Q: The target is the PRC barrel domain of ribosome maturation factor RimM from Hyphomonas neptunium: EDEFYFEDLIGMPVYTVGEEPEARVRAVQNFGSGDLLEIEIPGAPATIYVPLTRADVPVIDMAAHRIVIPELSLW

The starting nanobody, numbered sequentially along its chain, is: QVQLVESGGGLVQAGDSLRLSCAASGRTSRILNMGWFRQAPGKERERVASIDILNGYTDYADSVKGRFTISRDNAKRTLYLQMNTLKPEDTAVYYCAARASLTEKYWGQGTQVTVSS

Folding the sequences together gives this model.
Amino acid sequence: EDEFYFEDLIGMPVYTVGEEPEARVRAVQNFGSGDLLEIEIPGAPATIYVPLTRADVPVIDMAAHRIVIPELSLW
Amino acid sequence: QVQLVESGGGLVQAGDSLRLSCAASGRTSRILNMGWFRQAPGKERERVASIDILNGYTDYADSVKGRFTISRDNAKRTLYLQMNTLKPEDTAVYYCAARASLTEKYWGQGTQVTVSS
């Protein structure tokens, strides 16, 4: 497992099921209940927060410059 | 482990207002988004309104924009839905929902709202 700093996640492209990124990491934040990725989706009026856990973010590939979140929809 | 309990439903006439409440208890510190959903007989459950807990962004279904307002009281851990200018088409069971992650969701038992013409 490669080590990385949370700052290295900022700006990384986020993929769901296709070959094109659908979002990007705007920031990594923690408001007291664990680390969150703040995700910026093009065209959306607001960012969303996703817990930085294997359940929500199953793939973080620093070498490939790729984060996978299989479903970005909140509801 | 989050419990959601809705209240405030009832029978009202078209044009009336009604305010729904949702009391949240348990491990609520991880909740990132909350919302109201409704389901009429024979129809699929639909989103009515939602609010992001961290940035306050609210979103509404087109059918309720301008009539319904979602809000919350952080100190009381309570989510509200103010429903103005109610129509018979708003008749449904209304559900409070919360999510702590993309995969962790909680639902209340629902409260009936019936709007007579």

A: All structures and outcomes here are model predictions, not experimental measurements.

Q: What comes of changing the binder's leucine 54 to phenylalanine in CDR2 and leucine 102 to isoleucine in CDR3?

A: Predicted affinity is essentially unchanged, so neither edit is kept. Phe54 adds target Leu36 to its contacts with Phe31 and Tyr49. Ile102 reaches target Glu71 but loses Val50 and the backbone hydrogen bond to Asp56, so gains and losses may cancel.

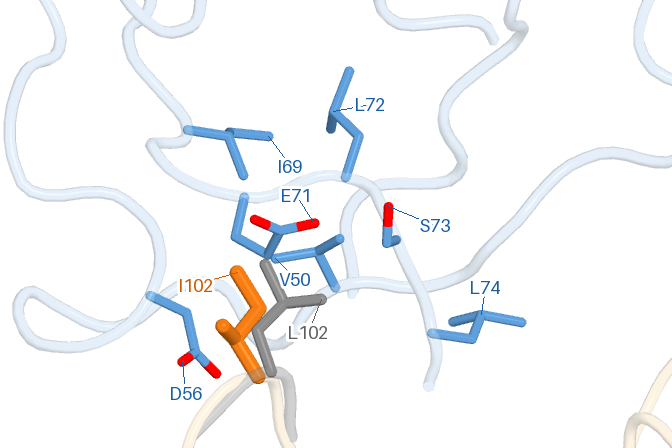
Leucine 102 to isoleucine near target Val50, Asp56 and Glu71, with the old side chain gray, the new one orange and target residues blue. These views use one predicted model apiece and draw its polar contacts as dashes; the text follows the consensus of the predictions, so the two can differ.

Q: And aspartate 52 to asparagine, in CDR2?

A: The design is about as likely to bind, by the model, and the starting sequence stays. Charged or neutral, this residue only grazes target Thr47 and Tyr49. Binder Asn33 loses its hydrogen bond to target Trp75 at no evident cost.

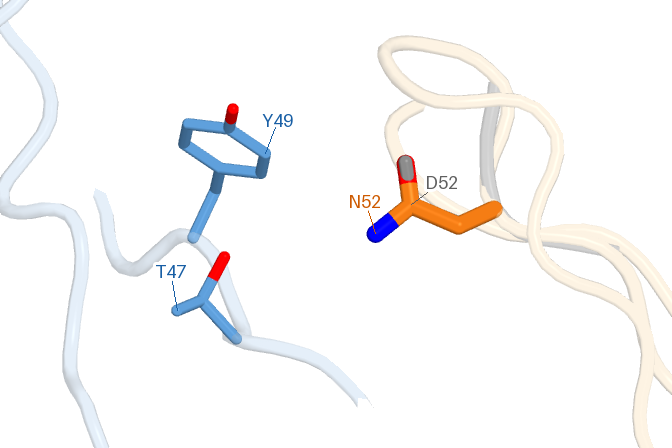
Aspartate 52 to asparagine beside target Thr47 and Tyr49.

Q: Suppose aspartate 52 to asparagine comes with three CDR3 edits: alanine 100 to leucine, serine 101 to glycine and leucine 102 to isoleucine.

A: This is expected to be a stronger binder and becomes the best design so far. Ile102 retains target Val50 and the Asp56 bond while adding Ile69 and Glu71. Asn52 and Leu100 remain marginal contacts, and Gly101 draws away from target Pro51. Binder Ser50 and Arg99 gain hydrogen bonds to the backbones of target Trp75 and Tyr49, respectively, though Asn33 loses its bond. Glycine's flexibility may help the loop settle, but no single edit can be credited.

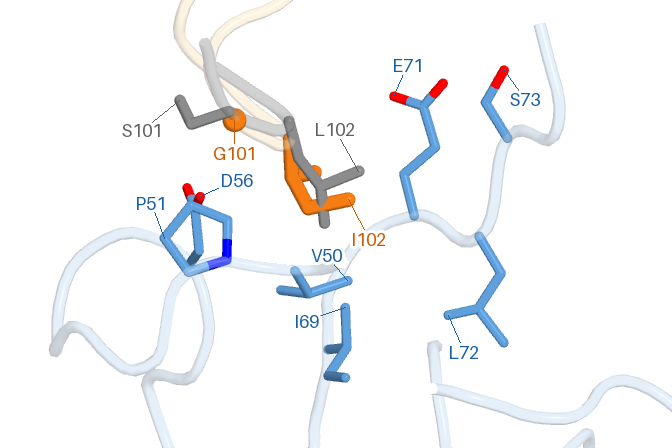
Leucine 102 to isoleucine and serine 101 to glycine near target Val50, Pro51, Asp56 and Ile69.

Q: From there, what about leucine 54 to phenylalanine with isoleucine 102 to leucine?

A: The pair is expected to reduce affinity and is dropped. Phe54 again reaches target Leu36, but Leu102 loses Val50 and Ile69, and binder Arg99 loses its bond to target Tyr49. Isoleucine's branching may suit this hydrophobic patch better, though the two edits aren't separated.

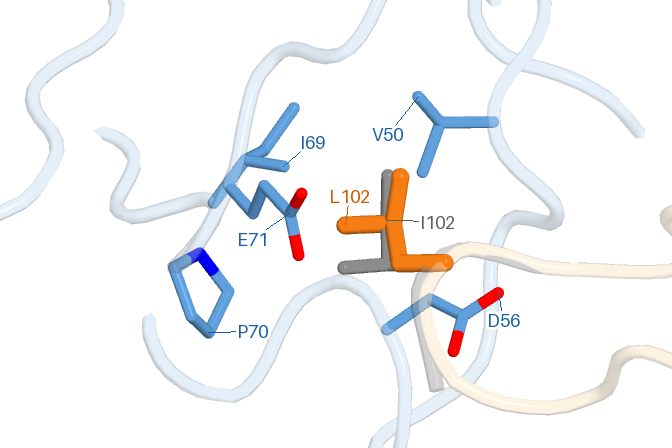
Isoleucine 102 to leucine near target Val50, Asp56 and Ile69.

Q: How do arginine 99 to methionine and lysine 105 to tyrosine fare in CDR3?

A: They leave the design far less likely to bind, by the model, and no reliable complex emerges. Arg99 lies against target Trp75 and bonds to the Tyr49 backbone, which methionine's side chain cannot do. Lys105 only brushes target Glu71. Removing two positive charges against an acidic target may also matter.

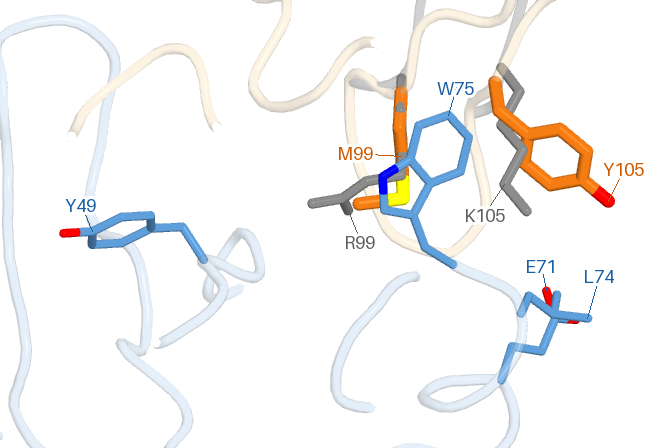
Arginine 99 to methionine and lysine 105 to tyrosine near target Tyr49, Glu71 and Trp75.

Q: Take serine 50 to lysine, leucine 54 to valine and tyrosine 57 to leucine in CDR2, plus arginine 99 to asparagine.

A: That design is inferior by the score. Lys50 rests against target Trp75 without serine's hydrogen bond, and Val54 keeps Phe31 and Tyr49. Leu57 loses most of tyrosine's contact with target Pro45 and Ala46, while Asn99 bonds to the backbone of Leu74 instead of Tyr49. Several losses could contribute.

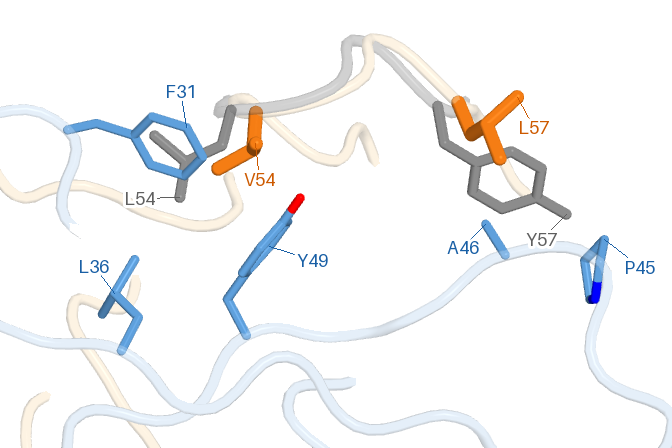
Leucine 54 to valine and tyrosine 57 to leucine near target Phe31, Pro45, Ala46 and Tyr49.

Q: What of leucine 54 to proline with isoleucine 102 to leucine?

A: A weaker binder is expected, despite some new contacts nearby. Pro54 still meets target Phe31 and Tyr49, but Leu102 gives up Ile69 and Glu71, and binder Ser50 loses its bond to target Trp75. The thinner contact at 102 or proline's constraint on CDR2 could be responsible.

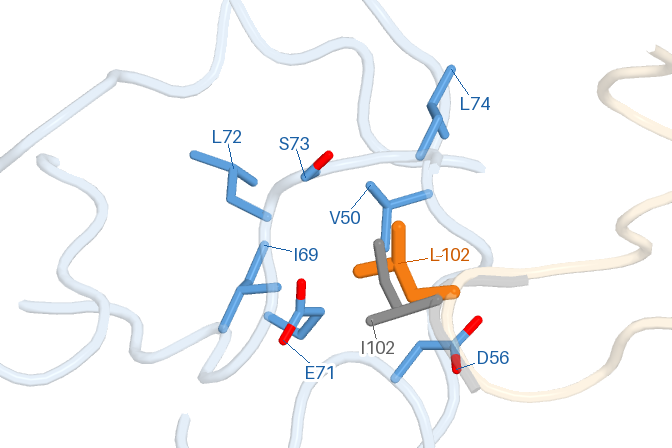
Isoleucine 102 to leucine near target Val50, Ile69 and Glu71.

Q: And threonine 103 to tryptophan, alone in CDR3?

A: This edit is expected to enhance affinity, giving a new best design so far. Threonine hydrogen-bonds to target Asp56. Tryptophan instead bonds to the backbone of Ala55 and lies against Ala55 and Pro70. Its broad ring probably covers more nonpolar surface while still supplying a polar contact.

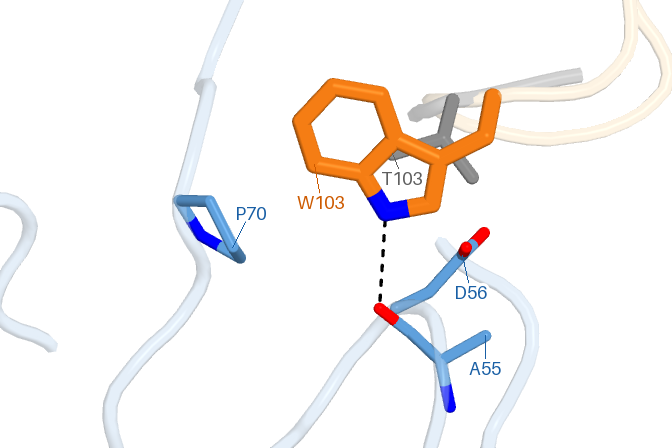
Threonine 103 to tryptophan beside target Ala55, Asp56 and Pro70.

Q: With Trp103 in place, what about asparagine 33 to alanine in CDR1, serine 50 to methionine, and alanine 97 to leucine and alanine 98 to leucine in CDR3?

A: The result is far inferior by the score, with no dependable binding arrangement. All four original residues sit at or near target Trp75. Three become bulkier, so crowding around that ring is plausible, as is the loss of polar groups.

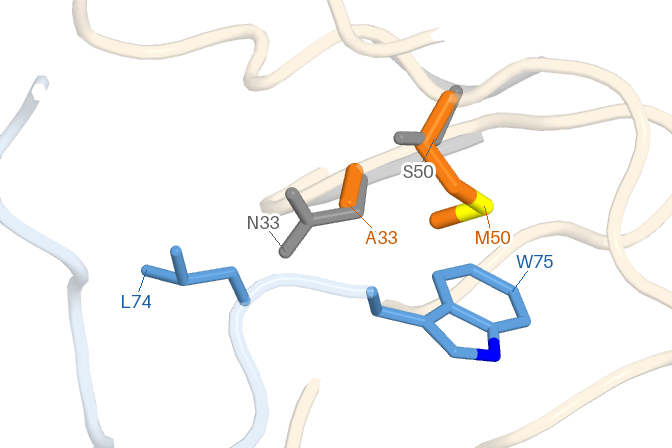
Serine 50 to methionine and asparagine 33 to alanine, overlaid on the earlier pose near target Leu74 and Trp75.

Q: How about asparagine 33 to aspartate and methionine 34 to leucine, both in CDR1?

A: The design is more likely to bind, by the model, and both edits join the best design so far. Position 33 still touches target Trp75, and 34 still only skims it. Elsewhere, binder Arg99 gains target Leu74 and binder Ile102 regains Val50 and Ile69, while binder Ser50 loses its hydrogen bond. The benefit may come indirectly, through how CDR3 sits.

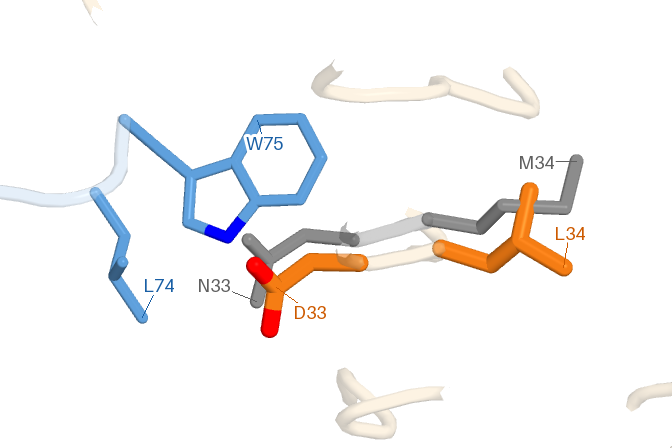
Asparagine 33 to aspartate and methionine 34 to leucine near target Leu74 and Trp75.

Q: What does leucine 32 to valine do in CDR1?

A: It is expected to reduce affinity sharply, and the model cannot place the binder with confidence. Leu32 nestles among target Leu36, Tyr49 and Pro51. Valine is also hydrophobic, but probably too short to span them.

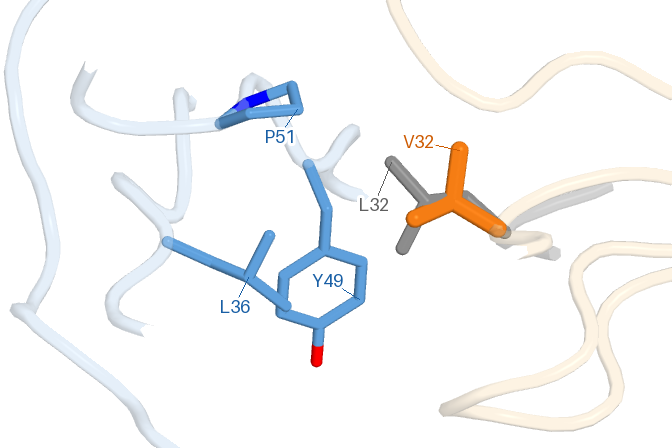
Leucine 32 to valine among target Leu36, Tyr49 and Pro51.

Q: And isoleucine 102 to asparagine?

A: This is expected to be a weaker binder. Asn102 keeps the backbone bond to target Asp56 and adds a bond to the Glu71 backbone, but loses Val50 and Ile69. Binder Trp103 also leaves target Pro70. An extra hydrogen bond apparently cannot repay the lost hydrophobic contact.

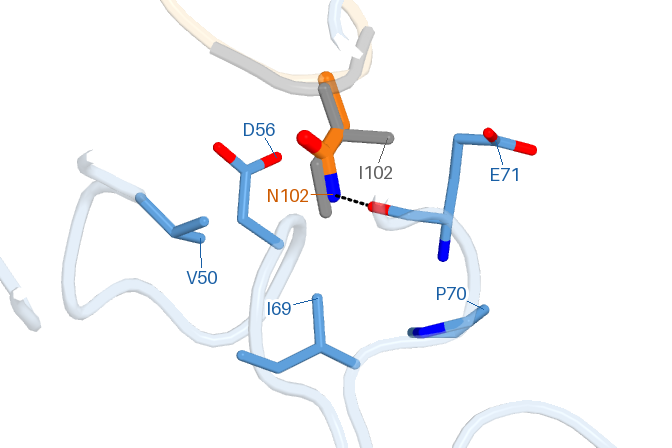
Isoleucine 102 to asparagine near target Val50, Asp56, Ile69 and Glu71.

Q: What happens with tyrosine 57 to aspartate?

A: Binding becomes far less likely, by the model. Tyrosine's ring covers target Pro45 and Ala46, whereas the short, charged aspartate hardly reaches Ala46. Binder Ser29 also loses a hydrogen bond to target Ser33. This nonpolar loop seems to favor a broad side chain.

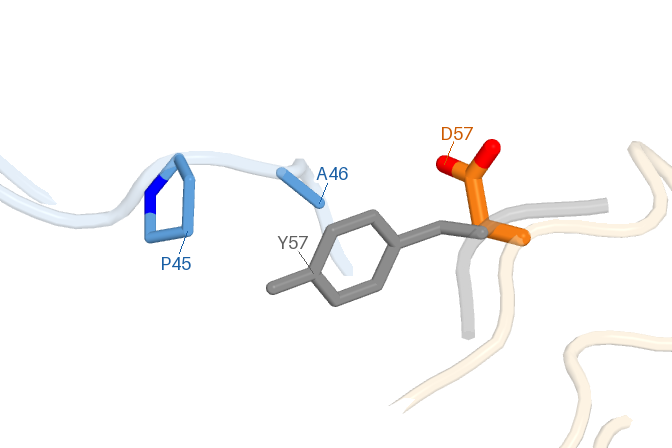
Tyrosine 57 to aspartate beside target Pro45 and Ala46.

Q: Consider leucine 32 to isoleucine, serine 50 to glutamate, leucine 54 to arginine and glycine 101 to glutamine.

A: A much weaker binder is expected, with no trustworthy complex to inspect. The edits reshape the contact with target Leu36, Tyr49 and Pro51, put charges near Phe31 and Trp75, and add bulk near Asp56. Any of these could contribute.

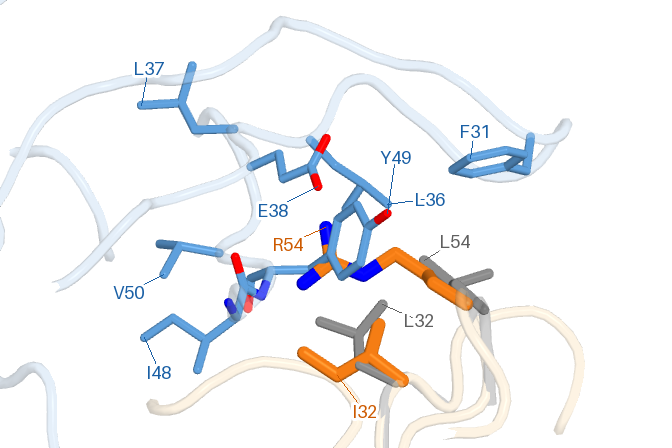
Leucine 54 to arginine and leucine 32 to isoleucine, overlaid on the earlier pose near target Phe31, Leu36 and Tyr49.

Q: And leucine 100 to glutamine on its own?

A: By the score it is far inferior, and its placement is uncertain. Leu100 has only a glancing contact with target Pro51, so the contacts don't explain this. It might help shape CDR3.

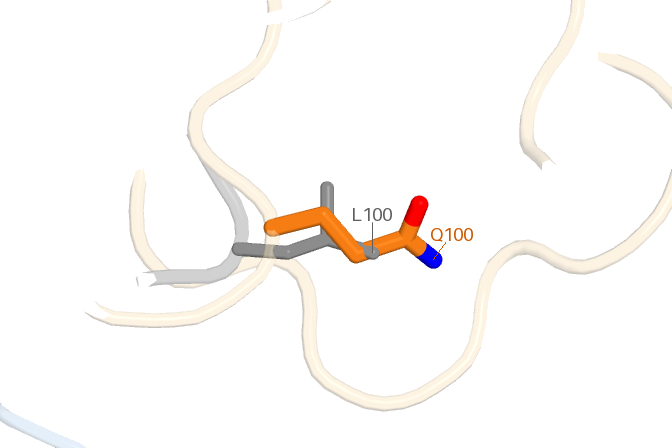
Leucine 100 to glutamine, overlaid on the earlier pose, with no target residue close enough to draw.

Q: What about leucine 32 to histidine, leucine 34 to phenylalanine, asparagine 52 to serine and glycine 101 to asparagine?

A: Together they are expected to reduce affinity greatly, leaving no credible docked structure. Histidine brings polarity to the patch around target Leu36, serine shortens a residue now touching Tyr49, and positions 34 and 101 grow larger. Their effects cannot be separated.

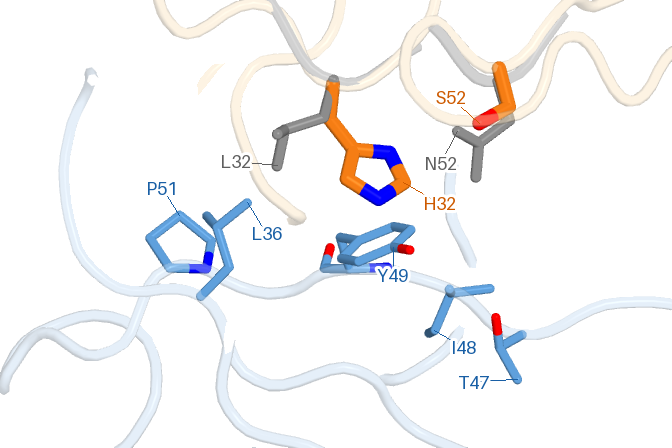
Leucine 32 to histidine and asparagine 52 to serine, overlaid on the earlier pose near target Leu36, Tyr49 and Pro51.

Q: How does glycine 35 to arginine, at the end of CDR1, fare with isoleucine 102 to tyrosine?

A: The model finds this design much less likely to bind and settles on no firm arrangement. Gly35 sits at the edge of target Trp75, and Ile102 fits against Val50 and Ile69. Either replacement may be too large.

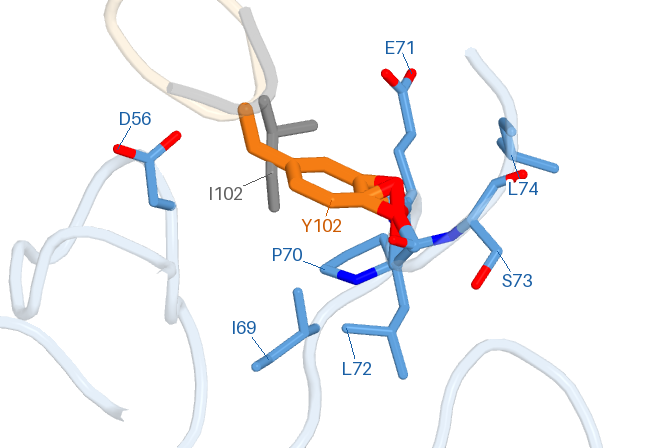
Isoleucine 102 to tyrosine near target Asp56, Ile69 and Glu71.

Q: And lysine 105 to phenylalanine?

A: It is expected to be a far weaker binder, without a reliably placed complex. In the best design so far, Lys105 bonds to the backbone of target Leu74 and lies along Trp75. Phenylalanine lacks both the hydrogen-bond donor and the positive charge, which may explain the drop.

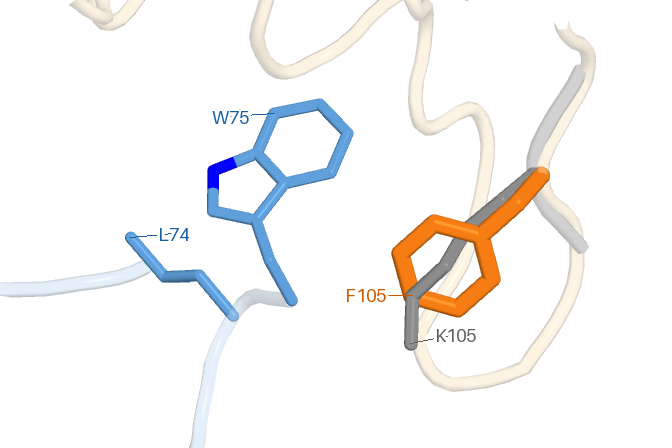
Lysine 105 to phenylalanine, overlaid on the earlier pose near target Leu74 and Trp75.

Q: What about isoleucine 102 to lysine?

A: That is far inferior by the score, and the binder moves to a different position. Lys102 merely brushes target Glu71, losing Val50, Ile69 and the Asp56 bond. Despite the acidic neighbors, this site appears to favor hydrophobic fit over opposite charge.

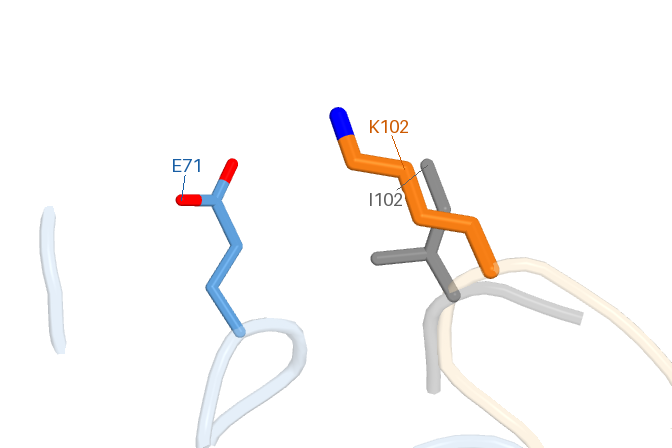
Isoleucine 102 to lysine near target Glu71, with the old binder overlaid on the new pose.

Q: Which design is best overall?

A: The one carrying Asp33, Leu34, Asn52, Leu100, Gly101, Ile102 and Trp103. It is expected to be a far stronger binder than the start, with a confidently predicted interface.

Its sequence is: QVQLVESGGGLVQAGDSLRLSCAASGRTSRILDLGWFRQAPGKERERVASINILNGYTDYADSVKGRFTISRDNAKRTLYLQMNTLKPEDTAVYYCAARLGIWEKYWGQGTQVTVSS

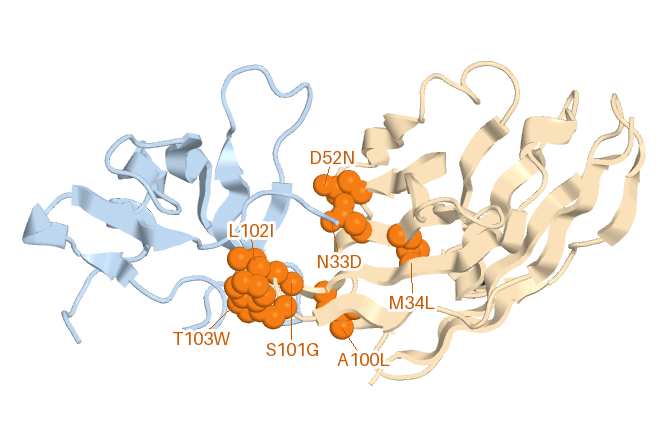
The final complex, with the target pale blue, the binder pale orange and side chains that differ from the start as orange spheres.

Q: What does this target want from a binder?

A: The predictions favor well-fitted hydrophobic contacts supported by hydrogen bonds to the target's backbone. On the binder, that means leucine at 32 against target Leu36, Tyr49 and Pro51, tyrosine at 57 over Pro45 and Ala46, isoleucine at 102 against Val50 and Ile69, and tryptophan at 103 on Ala55 and Pro70. A hydrophobic residue at 54 meets target Phe31 and Tyr49.

Target Trp75 is surrounded by binder Asp33, framework Phe37, Ala97, Arg99 and Lys105, the last two being long, positive side chains that also donate backbone-directed hydrogen bonds. Leu100 is worth keeping despite its slight contact.

The predictions disfavor shortening 32, aspartate at 57, polar or charged residues at 102, glutamine at 100 and an aromatic ring at 105. Added bulk around target Trp75 also looks risky, though that evidence comes only from combined edits.